Substitutions in a nanobody designed against a bacterial carrier domain

The target was a carrier domain-containing protein from bacteria.

Target sequence: MTDEDIRSVLRDELGRIAPEIDFDRLDPSVDLREQADLDSMDVLNLLTALHQRLGVDIPESKAAALATVDAVVAYISSRRSGL

Starting nanobody, numbered sequentially along the chain: QVQLQESGGGLVQAGGSLRLSCAASGSIYIIYASGWYRQAPGKEREFVAGIDVVGDTNYADSVKGRFTISRDNAKNTVYLQMNSLKPEDTAVYYCAVRARLRGVRVGSSGSSKEYWGQGTQVTVSS

Predicted structure:
């Protein structure tokens, strides 16, 4: 699984939760809740969907650390690459 | 361009300790994960320890309880504290990182890459 694959899934799932968001305009370093009309439950739903589609365990305790595009891609990429 | 510089290797008696350092330099925007691998003569390179973007650590069974990986994000440096060293720990130790460089868009093709150090020799004498 490539970083491009991870981004594609993330865009897809975020689009299901908030269809008005232009994924390419998001700042990947900024908390999704601060730059989009999302709350903590939306972020948890996003992470749950990523877990289901990508097979990567995402503990609820890590949700606060995984609220940016950068963090999500980094976390999943490292799990899938074996580092 | 990324450079990884390992240091801290050397000769130590069994039961001793060493601390390896790996300083990453270059146009790094974010380190996704860092790790240590080792290769003894005649053997395949094996995973030793890793630390990911959220600080979770993972260890090979053979080193659990004896080795500790840590990092200093301000210095882009990862460490391996090696305690209770055994002759079977003798190997060349390699630092590896997966990182995305500045100016590279997240999730573009090849946006993160693996980088490897040159290795540092650890020799544990009995």
């Amino acid at each position: 699984m490539t970083d491009e694959d991870i981004r594609s899934v993330l865009r897809d799932e975020l689009g299901r939760i908030a269809p008005e968001i232009d994924f390419d305009r998001l700042d990947p370093s900024v908390d999704l809740r601060e730059q989009a009309d999302l709350d903590s439950m939306d972020v948890l739903n996003l992470l749950t969907a990523l877990h289901q589609r990508l097979g990567v365990d995402i503990p609820e305790s890590k949700a606060a650390a995984l609220a940016t595009v950068d963090a999500v891609v980094a976390y999943i990429s490292s799990r899938r690459s074996g580092l | 361009q990324v450079q990884l510089q390992e240091s801290g290797g050397g000769l130590v008696q069994a039961g001793g300790s060493l601390r390896l350092s790996c300083a990453a330099s270059g146009s790094i925007y974010i380190i996704y994960a860092s790790g240590w691998y080792r290769q003894a003569p005649g053997k395949e390179r094996e995973f030793v320890a890793g630390i990911d973007v959220v600080g979770d650590t993972n260890y090979a069974d053979s080193v659990k309880g004896r080795f500790t990986i840590s990092r200093d994000n301000a210095k882009n440096t990862v460490y391996l504290q090696m305690n209770s060293l055994k002759p079977e720990d003798t190997a060349v130790y390699y630092c590896a990182v997966r990182a995305r460089l500045r100016g590279v868009r997240v999730g573009s093709s090849g946006s993160s890459k693996e980088y490897w150090g040159q290795g540092t020799q650890v020799t544990v004498s009995s």

All structures and binding effects described here are computed predictions, not experimental measurements.

The first variant put tyrosine in place of the nanobody's Ser108, in CDR3, and was predicted to weaken binding. Serine had only grazed the target's Asp3 and Glu4, and the ring found no firmer hold. Nearby, the binder's Arg105 lost its salt bridge to Asp24 and Val106 its backbone hydrogen bond to Arg7, suggesting that the added bulk disturbed the loop. The starting design remained the incumbent.

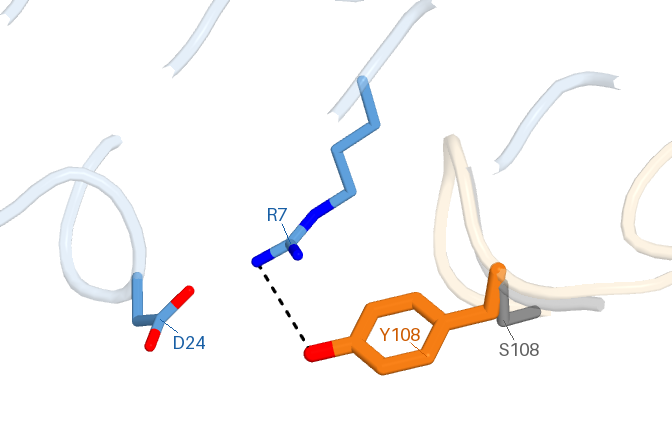
Tyrosine in place of Ser108 near Arg7 and Asp24, with the old side chain gray, the new one orange and target residues blue. These views use one predicted model apiece and draw its polar contacts as dashes; the discussion ignores those that don't recur across predictions.

Glycine in place of Ala33, in CDR1, was predicted to strengthen binding and gave a new incumbent. Alanine had rested against Leu83, the last residue of the target sequence, which glycine hardly reached. Leu83 left the binder's Tyr37 and met Ala96 and Arg98 instead, while Ser112 gained a hydrogen bond to the target's Ser77. Removing the methyl group may have let the target's tail settle more comfortably.

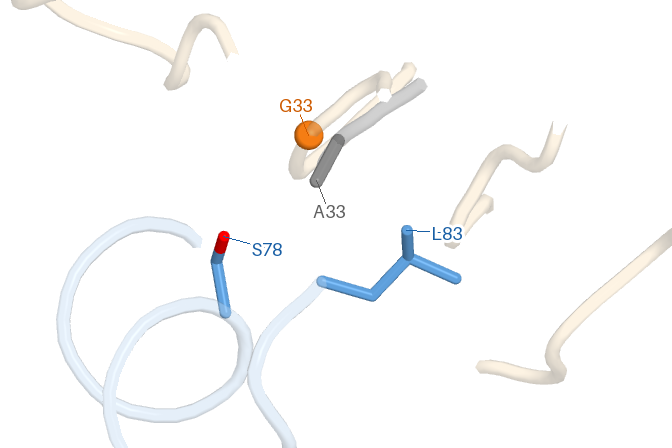
Glycine in place of Ala33, beside the target's Ser78 and Leu83.

Tyrosine in place of Arg100, together with arginine in place of Ser112, was predicted to weaken binding greatly. In the incumbent, these CDR3 residues had supplied a salt bridge to the target's Asp70 and hydrogen bonds to Asp3 and Ser77. The variant had no reliable modelled placement, and the two substitutions could not be judged separately.

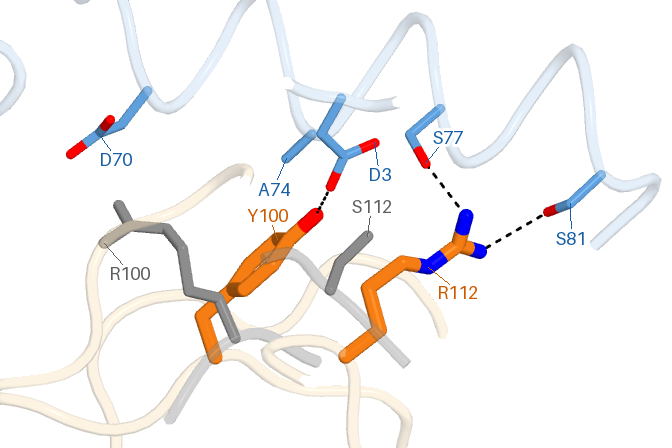
Tyrosine at 100 and arginine at 112, with the target's Asp3, Asp70, Ala74, Ser77 and Ser81.

With valine in place of Arg98, in CDR3, predicted binding fell sharply. Arginine had lain along the target's Ser77, Ser81 and Leu83 and hydrogen-bonded to Ser81. Valine kept only Leu83, which in turn lost touch with the binder's Ala96 and Glu114. The site appeared to need both arginine's reach and its polar tip.

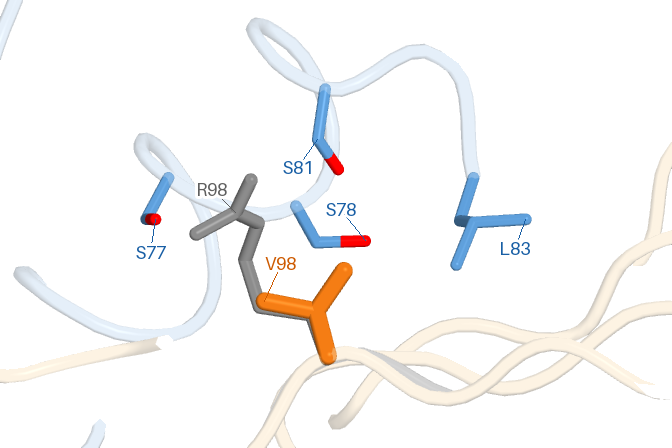
Valine in place of Arg98, near the target's Ser77, Ser78, Ser81 and Leu83.

Serine in place of Asp52, in CDR2, was also predicted to weaken binding severely. Aspartate had sat against the target's Tyr75 and formed a salt bridge with Arg79. No dependable complex emerged for the variant, but a short, neutral serine could not have supplied that charge pairing, a likely reason for the loss.

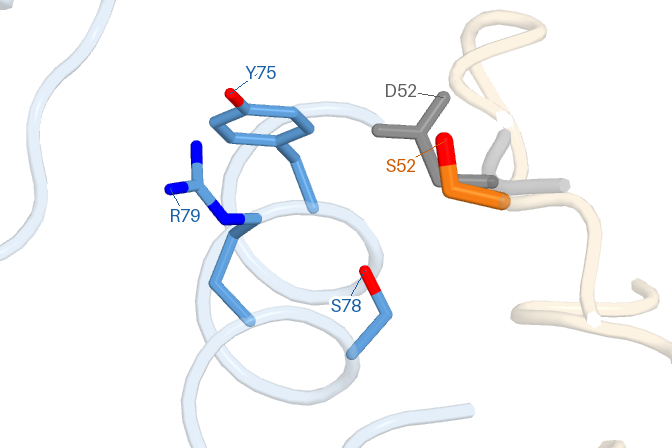
Serine in place of Asp52, with the target's Tyr75, Ser78 and Arg79.

Leucine in place of Gly35, in CDR1, brought a large drop in predicted binding. Glycine had been just within reach of the target's Leu83. A hydrophobic partner for that residue might sound attractive, but the variant could not be placed with confidence, perhaps because leucine filled space the tail needed.

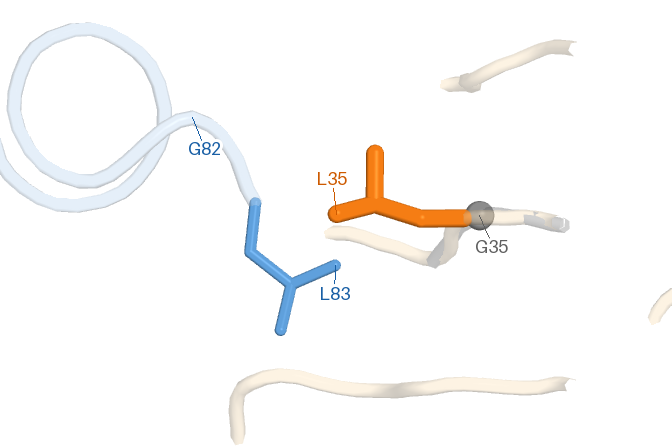
Leucine in place of Gly35, laid onto the earlier design's pose near the target's Gly82 and Leu83.

Glutamate in place of Tyr32, also in CDR1, was predicted to make binding much weaker. The ring had covered Val73, Ala74 and Ser77 on a target helix. The variant's position was uncertain, though a charged carboxylate would plausibly be a poor cover for this largely nonpolar patch.

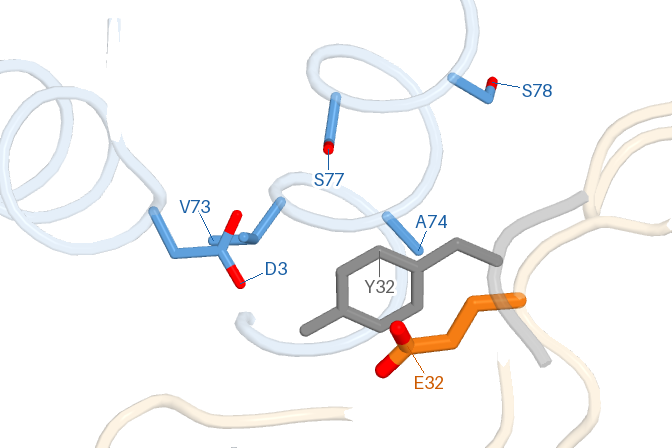
Glutamate in place of Tyr32, with the target's Asp3, Val73, Ala74, Ser77 and Ser78.

The next variant combined leucine in place of Asp56, in CDR2, with isoleucine in place of Val97, in CDR3, and was predicted to strengthen binding. Aspartate's salt bridges to the target's Lys62 and Arg79 gave way to leucine's packing against Pro59 and Lys62, whose long carbon chain can suit a nonpolar neighbor. Isoleucine, like valine, only brushed Leu83. Elsewhere the binder's Tyr32 gained a hydrogen bond to Asp3, while the links from Arg105 to Asp24 and Ser112 to Ser77 disappeared. Neither substitution could be credited alone, and both joined Gly33 in the new incumbent.

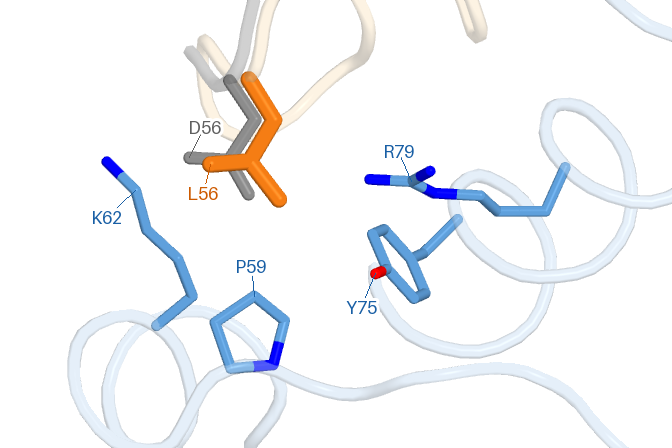
Leucine in place of Asp56, with the target's Pro59, Lys62, Tyr75 and Arg79.

Tryptophan in place of Ser109, in CDR3, was predicted to weaken binding. Serine had scarcely met the target's Glu4, whereas tryptophan lay against Pro28. However, the binder's Val106 lost Pro28 and Val73, Tyr37 lost its hydrogen bond to the backbone of Gly82, and Arg100 came near the like-charged Arg7 of the target. The new contact seemed to come at the expense of better ones.

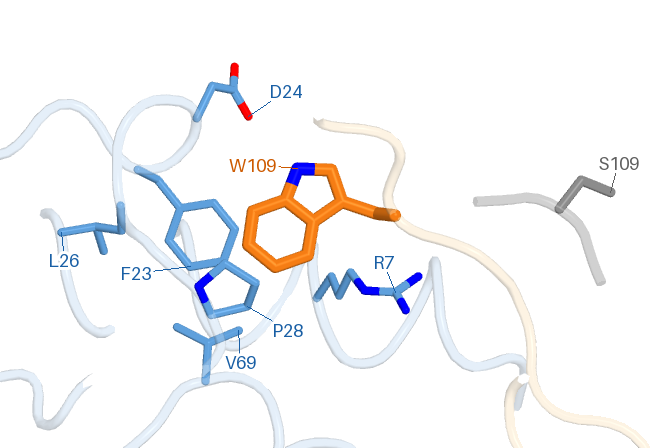
Tryptophan in place of Ser109 near the target's Arg7, Phe23, Asp24, Leu26, Pro28 and Val69, with the old binder laid onto the new pose.

Predicted binding weakened greatly with proline in place of Leu56. Leucine had reached the target's Pro59 and Lys62, and the variant gave no trustworthy arrangement to compare. Proline is nonpolar too, but its shorter reach and constrained backbone may have suited CDR2 poorly.

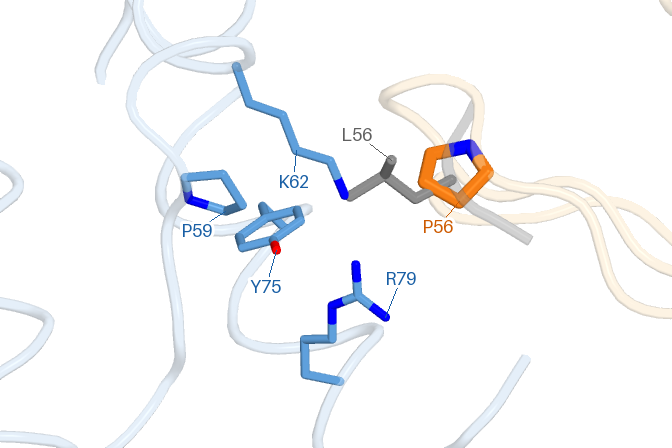
Proline in place of Leu56, with the target's Pro59, Lys62, Tyr75 and Arg79.

Leucine in place of Arg100 was predicted to weaken binding. The salt bridge to the target's Asp70 vanished, and leucine found no stable partner. The binder's Tyr29 and Ile30 moved against Asp70, but neither could balance its charge, and Tyr32 slipped off Val73 and Val106 off Pro28.

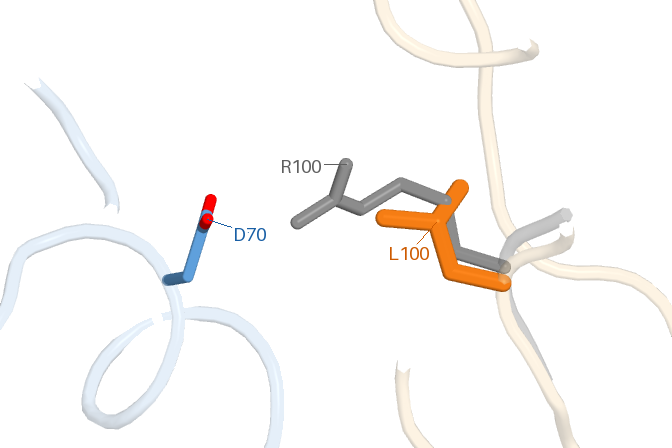
Leucine in place of Arg100, near the target's Asp70.

Asparagine in place of Arg100 caused a large predicted weakening. Though polar, it too made no lasting target contact. The binder's Arg98 gained a salt bridge to Asp3, but Tyr32, Val53 and Val106 all lost packing. Both single substitutions pointed to a need for a long, positive side chain opposite Asp70, although the contacts did not clearly explain why asparagine fared worse than leucine.

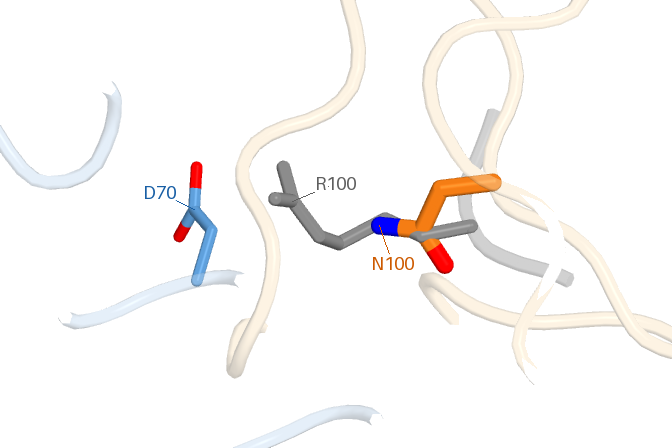
Asparagine in place of Arg100, near the target's Asp70.

Phenylalanine in place of Gly35 was predicted to weaken binding heavily. As with leucine there, glycine's faint contact with the target's Leu83 gave way to an unresolved complex. The two results suggested little room for bulk at this position, whether aliphatic or aromatic.

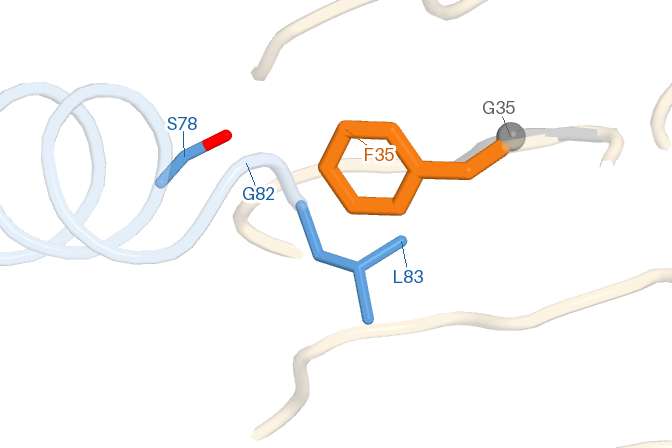
Phenylalanine in place of Gly35, laid onto the earlier design's pose near the target's Ser78, Gly82 and Leu83.

Restoring alanine in place of Gly33, along with alanine in place of Val106 in CDR3, was predicted to leave binding far weaker. Residue 33 only skimmed the target's Ser78 and Leu83 either way, while the shortened residue 106 kept Pro28 but lost Val73. The binder's Tyr37 traded its hydrogen bond to Gly82 for contact with Leu83, and Ser111 let go of Asp3. The earlier gain from glycine suggested that reversing it contributed, but the cost of Ala106 was not isolated.

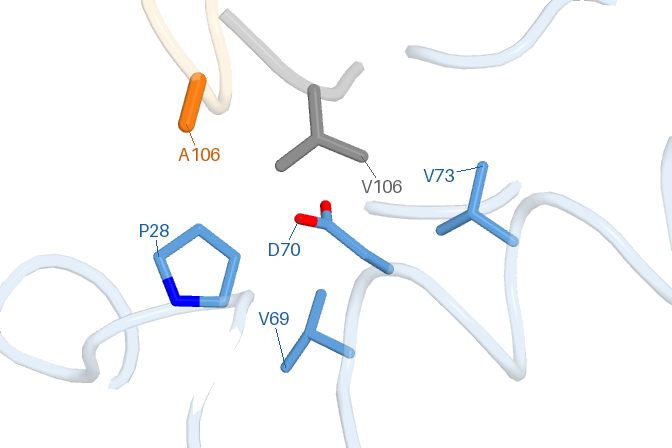
Alanine in place of Val106, with the target's Pro28, Val69, Asp70 and Val73.

Methionine in place of Gly33 produced a steep decline in predicted binding. Glycine had left space beside the target's Ser78 and Leu83, and with methionine no convincing complex was found. The order of glycine, then alanine, then methionine fitted a site where smaller was better.

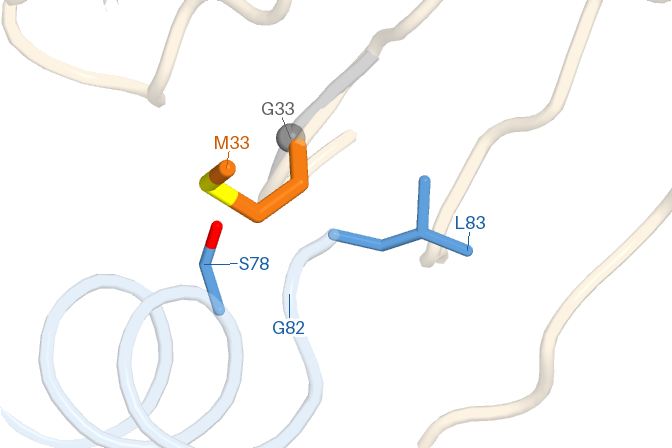
Methionine in place of Gly33, laid onto the earlier design's pose near the target's Ser78, Gly82 and Leu83.

Isoleucine in place of Arg98, paired with asparagine in place of Ser109, was predicted to weaken binding greatly. Arginine had touched the target's Ser77 and Leu83 and hydrogen-bonded to Ser81, while serine had been marginal to the interface. The variant's placement was unreliable. The earlier valine result made the loss of arginine a plausible cause, without excluding a role for asparagine.

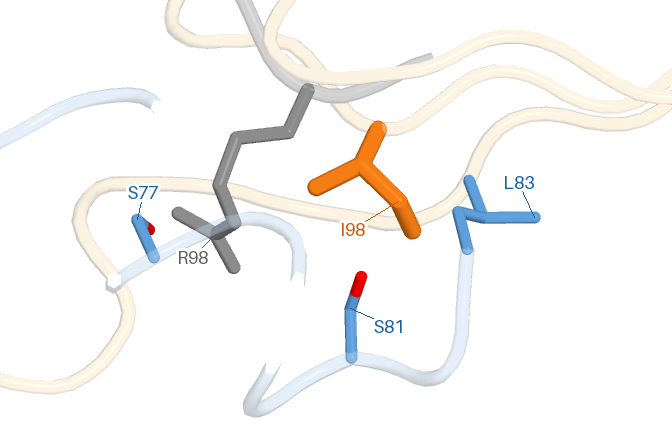
Isoleucine in place of Arg98, with the target's Ser77, Ser81 and Leu83.

The best design overall carried Gly33, Leu56 and Ile97. It was predicted to bind far more strongly than the starting nanobody, with a confidently modelled interface.

Final sequence: QVQLQESGGGLVQAGGSLRLSCAASGSIYIIYGSGWYRQAPGKEREFVAGIDVVGLTNYADSVKGRFTISRDNAKNTVYLQMNSLKPEDTAVYYCAIRARLRGVRVGSSGSSKEYWGQGTQVTVSS

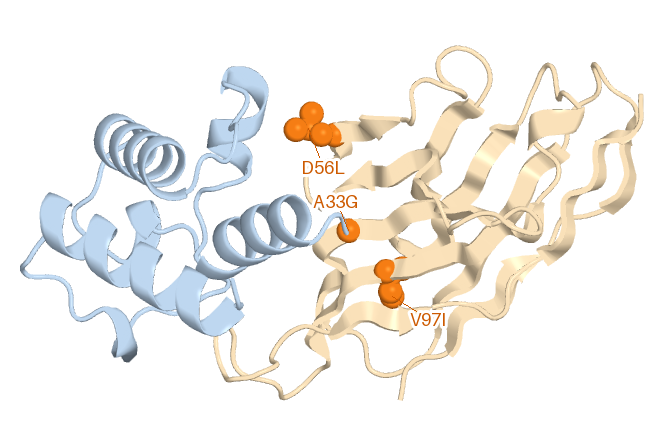
The final complex, with the target pale blue, the binder pale orange and side chains that differ from the start as orange spheres.

The predictions favored a binder that combined nonpolar cover for the target's helix around Val73 to Tyr75 with well-placed charges. The cover came from the binder's aromatic Tyr32 and from Val53, Val54 and Val106. The best-supported charged residues were Asp52 opposite the target's Arg79, Arg100 opposite Asp70, and Arg98, whose length and polar tip served Ser81 and Leu83. The binder's Ser111 and Ser112 added hydrogen bonds to Asp3. Leucine at 56 suited the target's Pro59 and Lys62, though its benefit was seen only together with Ile97.

The predictions also favored open space for the target's tail, with glycine at binder positions 33 and 35. They argued against bulk there, large aromatics at 108 or 109, proline at 56, an acid at 32, and shorter, neutral replacements for Asp52, Arg98 or Arg100.